The binder covers a surface of 5-hydroxyisourate hydrolase built mostly from strands and their adjoining loops, with a little helix at one edge. It is an 87-residue minibinder that meets this surface with three helices.

Target sequence: MNKLSCHVLDTSNGHPAANIVVKLFRLGSFECLAEETTNADGRAVFEGITLDKHNFTLRFLVQPYCEEQFGSSFFPMIDVHFTVADERNYHIPLLLSPYSYSSYRGS

Starting binder sequence: GISEKEFRRVLILLLAPLIKMAEEAGDPEAFEEFFASEEYRKLIRRFQREARRSGSLREAERVAEKYVREFRKLLNKIARRVARRRS

The two are predicted to dock like this:
Amino acid sequence: MNKLSCHVLDTSNGHPAANIVVKLFRLGSFECLAEETTNADGRAVFEGITLDKHNFTLRFLVQPYCEEQFGSSFFPMIDVHFTVADERNYHIPLLLSPYSYSSYRGS
Amino acid sequence: GISEKEFRRVLILLLAPLIKMAEEAGDPEAFEEFFASEEYRKLIRRFQREARRSGSLREAERVAEKYVREFRKLLNKIARRVARRRS
């Protein structure tokens, strides 16, 4: 069983971004497979989910965080699409800035 | 000092090259560790204080340029640390 995790970091202040709701979908589906909220360390782990070989979406509901921390929210949400091709673990960091973001496959 | 709008512009002038430098390094573990580090947090806080105290936008832009060099040094240090830990 592979593990899916994510980590949200606010580049403007160097702190983890807590209390961000993160939802998991199969790409193109409206069915929410799982929902987690980033903890005080900015991390969320999706447990009890078996990731099959498929394309997925992690949806980061960043708007409340951005409104509080940046004074406004340019992004209503941020979707990161990724492919699961094997049974390895997947880690998806999100580097959040006021008008940009970066995501990539982490370790 | 500078206005909040001016500060946000200067912050972007710093953050964009930092993210680019980290992406060019091609080491996702180092990239994540750099932005999560206490060293990053201290350095970004110091930048914010200096930039906000600037007497003009031009001065604040020069502060951002100075700090890009400091952050590059930090990224290199952390990348070496991560590489040594892996070997």

At the start, binder helix 1 touches target T11, S12, F70, Y99 and S102. Helix 2 lies over the target's strand residues H7, L9, P93 and L95 and reaches its Y104, while helix 3 follows the target from T11 to H15. Every verdict on binding is a prediction drawn from a modeled interface, so structures and outcomes alike are computed, not measured. Each design is made from, and compared with, the best design so far.

What does A36W do in binder helix 2?

Prediction: The mutation is predicted to be neutral and is not kept. Alanine touches only target L9, whereas tryptophan also reaches H7, V8 and L95 and hydrogen-bonds to Y104. However, binder E32 loses its hydrogen bonds to target H7 and H91, and binder P28 leaves target Y104, so gains and losses may cancel.

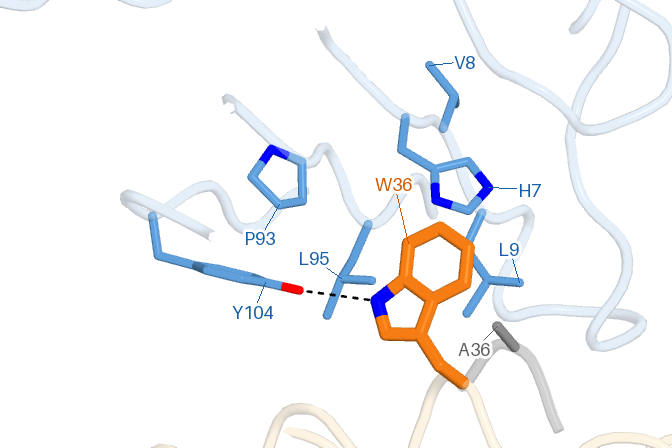
A36W near target H7, L9, L95 and Y104, with the old side chain gray, the new one orange and target residues blue. Only one of the repeated predictions is pictured each time, with dashes for its possible hydrogen bonds; some don't hold up in repeat predictions, and the text doesn't count them.

How does I12K/E23F/P28E/R41P fare?

Prediction: This design ranks far lower. Beforehand, binder I12 and P28 rest against target Y99 and Y104, while binder E23 and R41 hydrogen-bond to target S102 and the G14 backbone. The mutant cannot be placed reliably, so its contacts are unknown. Proline may disrupt helix 3, but no single mutation can be blamed.

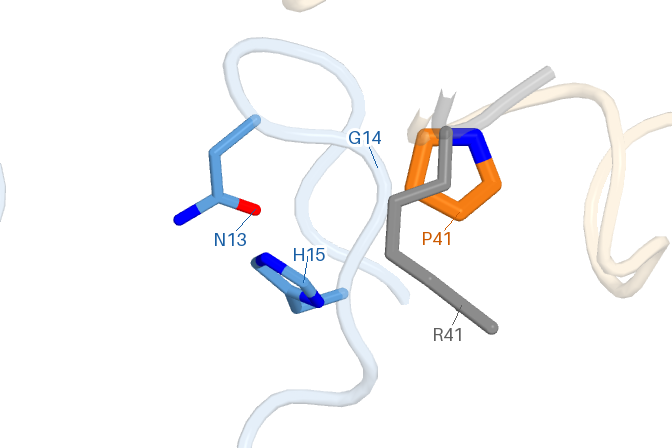
R41P beside target N13, G14 and H15.

What follows from L11H/P28Y/R41G/R45Y?

Prediction: The combination is computed to be strongly unfavorable. It replaces binder residues that meet target S12 (L11), Y104 (P28), and G14 and H15 (R41), along with R45, which grazes target H15. No dependable bound arrangement emerges, and the individual effects cannot be separated.

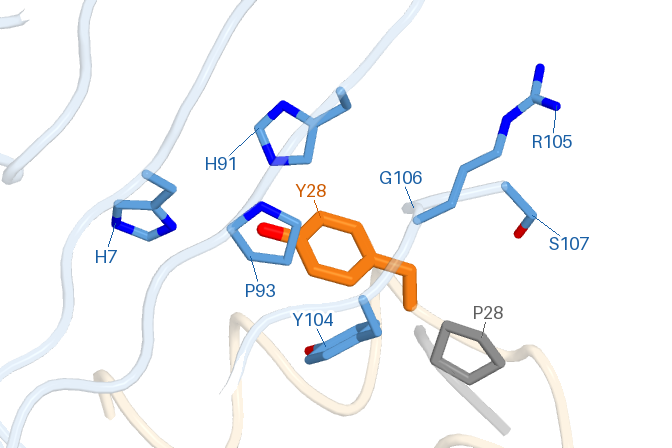
P28Y with nearby target residues, including H7, P93 and Y104.

What happens with Y40H in helix 3?

Prediction: This single mutation is predicted to be highly deleterious. Binder Y40 hydrogen-bonds to the backbone of target T11 and lies against G14. With histidine, the binder's placement becomes uncertain, plausibly because the shorter side chain cannot reach where the tyrosine hydroxyl does.

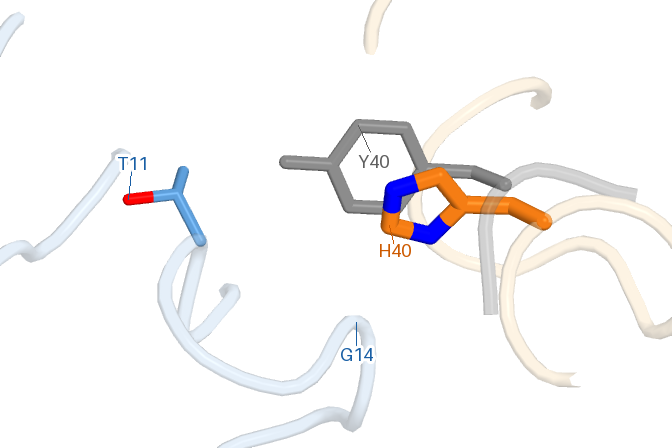
Y40H beside target T11 and G14.

How does E32W in helix 2 compare?

Prediction: It ranks far higher and becomes the best design so far. Glutamate hydrogen-bonds to target H7 and H91, touches P93, and bonds through its backbone to Y104. Tryptophan instead spreads across target H7, L9, P93, L94, L95 and Y104. Covering this largely nonpolar patch apparently outweighs the lost hydrogen bonds and the lost contacts of binder F31 with target Y104 and binder A36 with target L9.

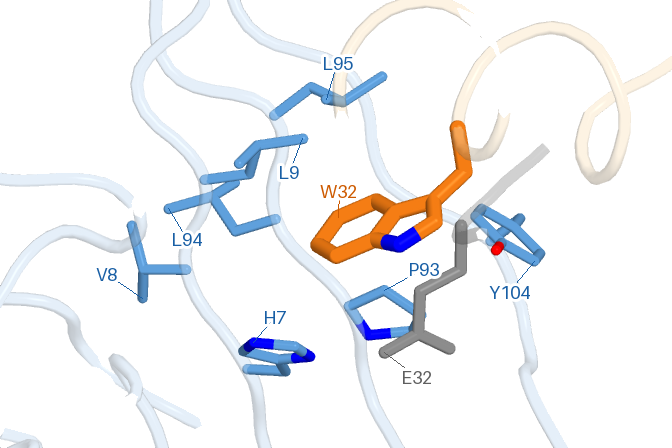
E32W among target H7, L9, P93, L95 and Y104.

With W32 in place, what does the neighboring F31M do?

Prediction: The mutation is predicted to be beneficial and is carried forward. Phenylalanine contacts target L95 and S102, and methionine retains only L95. The contacts do not explain the gain, though a flexible side chain may fit more easily beside the bulky tryptophan.

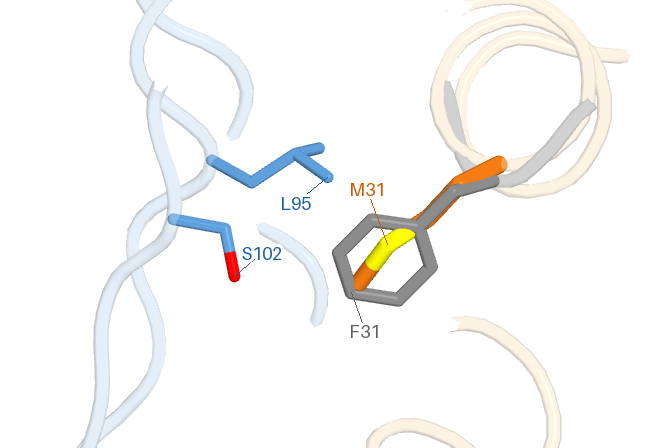
F31M beside target L95 and S102.

What is the effect of L13D in helix 1?

Prediction: The design ranks about level, and the mutation is not kept. Neither leucine nor aspartate holds a lasting contact with the target, which may be why the added charge is tolerated. Nearby, binder L15 picks up target T11.

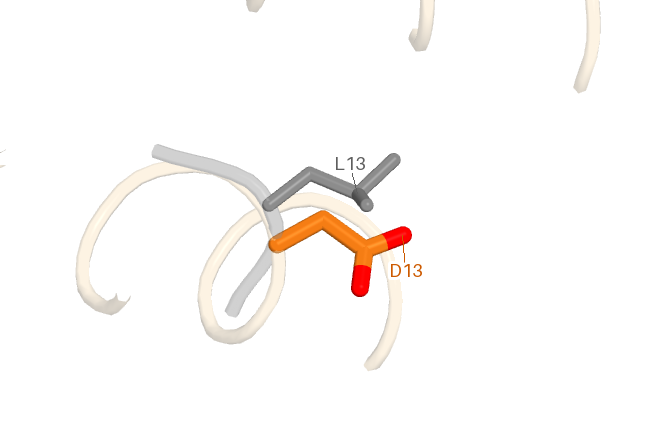
L13D, with no target residue close enough to draw.

How does R8G/I19L/F35V/R41L fare?

Prediction: Together these mutations are computed to be very unfavorable. Before the change, binder R8 touches target F70, binder I19 skims target T11, S97 and S100, binder F35 covers target T11 and L95, and binder R41 hydrogen-bonds to the target's G14 backbone. Afterward there is no trustworthy model of the complex. Lost packing or hydrogen bonding could contribute, but the cause is not isolated.

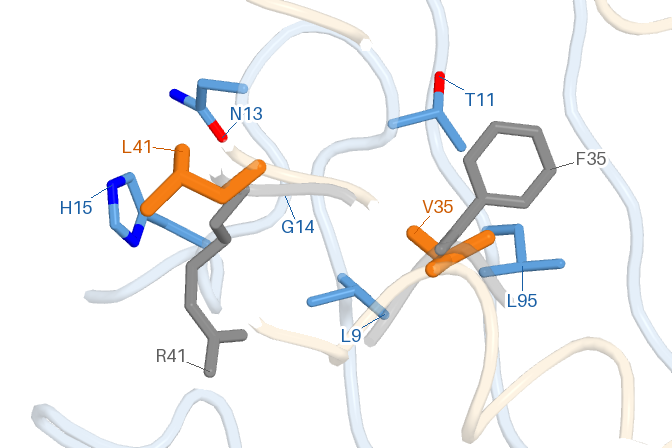
F35V and R41L near target T11, G14, H15 and L95.

What does I12G do in helix 1?

Prediction: It ranks lower and is set aside. Isoleucine sits against target P98 and Y99, whereas glycine makes no stable contact. Binder W32 also loses target L94. Small gains elsewhere, including a backbone hydrogen bond from binder P28 to target Y104, seem not to repay the lost nonpolar packing.

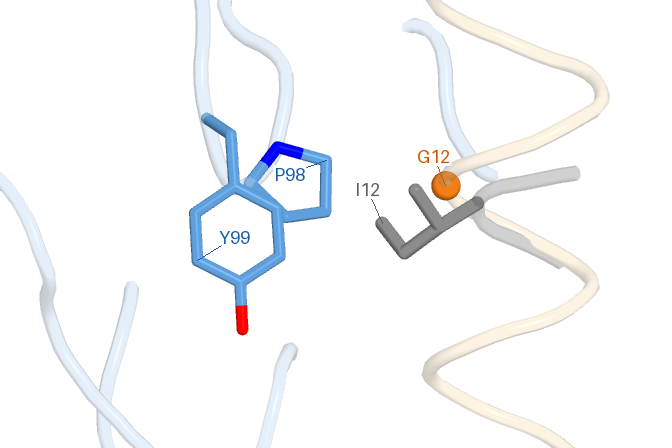
I12G beside target P98 and Y99.

What about R46N in helix 3?

Prediction: The change is predicted to be neutral, leaving the best design so far unchanged. Neither side chain engages the target consistently, so length and charge probably matter little here.

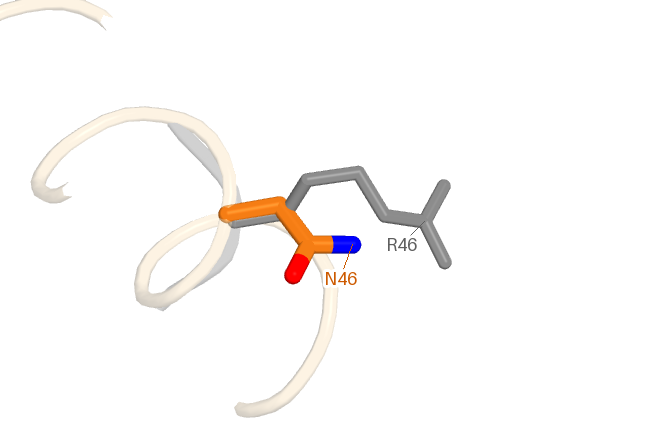
R46N, with no target residue near enough to show.

What happens with W32S in helix 2?

Prediction: The design ranks far lower. Serine hydrogen-bonds to target Y104 but gives up the tryptophan's packing across target H7 to L9 and P93 to L95. Alongside the glutamate result, this suggests that the patch rewards broad nonpolar coverage more than polar bonds.

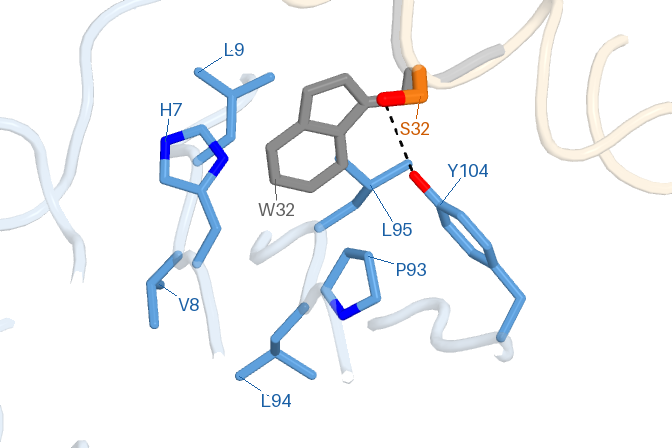
W32S among target H7, L9, P93, L95 and Y104.

How does P28I in helix 2 compare?

Prediction: This mutation is predicted to be deleterious, so proline stays. Both residues lean on target Y104, and the contacts offer no explanation. Proline's constrained backbone may suit this early part of the helix.

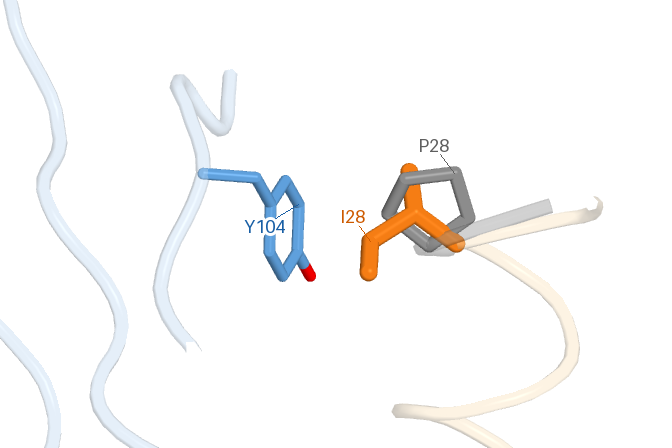
P28I beside target Y104.

What follows from I12G/L13D/I19L/Q48K?

Prediction: The set is computed to be favorable, and all four mutations are carried forward. In helix 1, binder I19 only brushes the target, whereas L19 settles against target L95, S100, Y101 and S102. Binder G12 grazes target P98 and Y99, and binder D13 grazes Y99. In helix 3, K48 preserves glutamine's hydrogen bond to the target's S12 backbone. Elsewhere, binder E23 adds packing against target S102, while binder W32 loses target L94 and Y104.

Since I12G alone ranks lower and L13D alone is neutral, the leucine's new packing is a plausible source of the gain. Yet I19L is never tested alone and also appears in an unfavorable combination, so the credit belongs to the set.

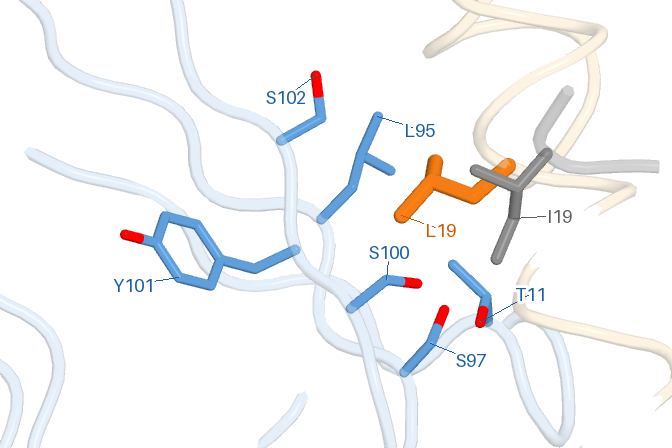
I19L near target L95, S100, Y101 and S102.

What is the effect of L11M in helix 1?

Prediction: The ranking hardly moves, and leucine stays. Methionine turns a glancing contact with target S12 into a firmer one, and binder R41 gains a hydrogen bond to target H15. A small polar serine may offer little reward for extra nonpolar packing.

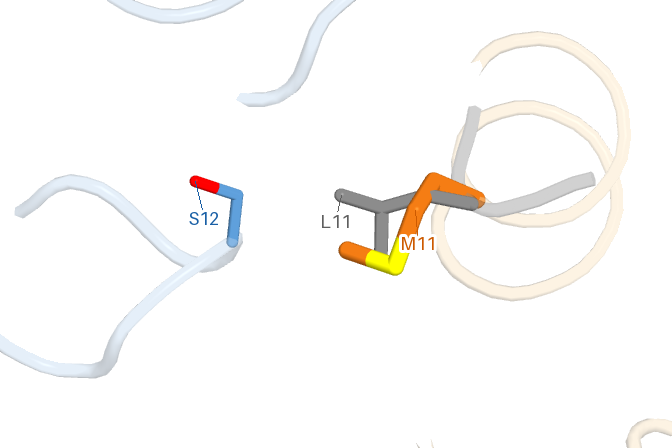
L11M beside target S12.

What does R8T do in the same helix?

Prediction: It is predicted to be neutral and is not adopted. Arginine lies along target F70 and G71, while threonine hydrogen-bonds to the F70 backbone. Binder L15 also trades target P98 for S97. These look like exchanges of similar value.

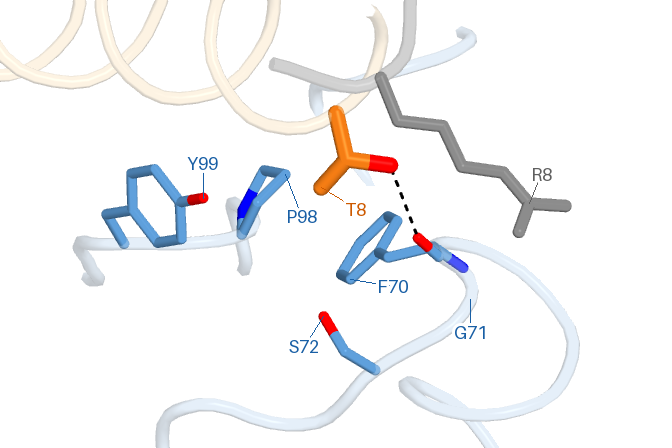
R8T near target F70, G71, P98 and Y99.

How does Y40S in helix 3 fare?

Prediction: The mutation is computed to be strongly unfavorable. Serine loses tyrosine's hydrogen bond to the target's T11 backbone and its packing against T11 and G14. Binder F35 and I44 also slip off target L95 and N13, respectively. With histidine failing too, the position appears to need tyrosine's combination of ring, length and hydroxyl.

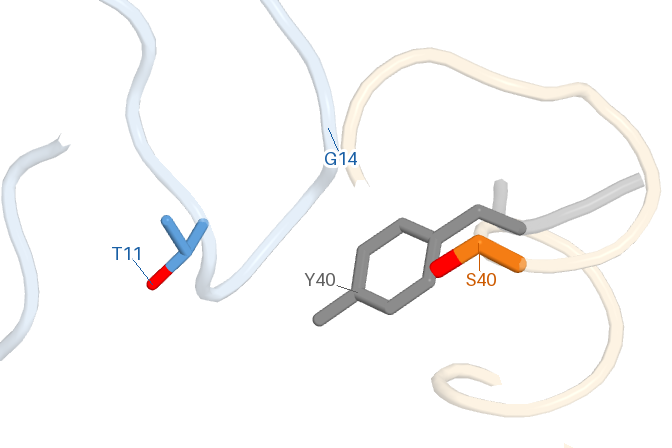
Y40S beside target T11 and G14.

What happens with A16Q in helix 1?

Prediction: This design ranks about the same, so alanine remains. Alanine just reaches target S100, and glutamine only skims Y99 and S100, apparently adding little useful contact.

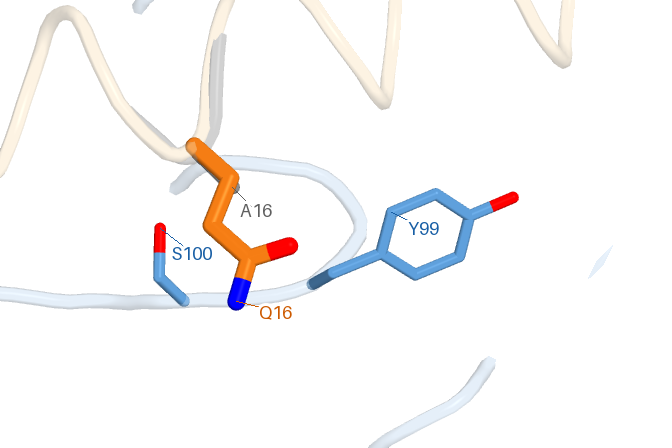
A16Q beside target Y99 and S100.

The best design overall carries I12G/L13D/I19L/F31M/E32W/Q48K. It ranks far higher than the start, and its interface is predicted with confidence.

Final binder sequence: GISEKEFRRVLGDLLAPLLKMAEEAGDPEAMWEFFASEEYRKLIRRFKREARRSGSLREAERVAEKYVREFRKLLNKIARRVARRRS

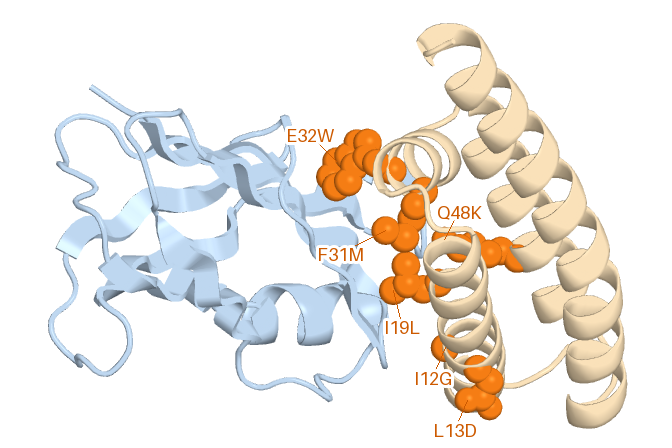
The final complex, with the target pale blue, the binder pale orange and side chains that differ from the start as orange spheres.

Against this target, the predictions favor two aromatic anchors on the binder: tryptophan at 32 over target H7, V8, L9, P93 and L95, and tyrosine at 40 reaching the target's T11 backbone. They prefer methionine to phenylalanine at binder position 31, and proline to isoleucine at 28. In the favored design, nonpolar binder L19 and F35 join M31 around target L95, while binder R41 and K48 hydrogen-bond to the target backbone at G14 and S12, although these four positions are only tested in combinations.

Binder positions 8, 11, 13, 16, 36 and 46 tolerate the single mutations tried there without improving, so an added contact need not mean stronger predicted binding. The predictions argue against small or charged polar residues at 32, shorter replacements for tyrosine at 40, and removing the nonpolar side chain at 12 without compensating changes.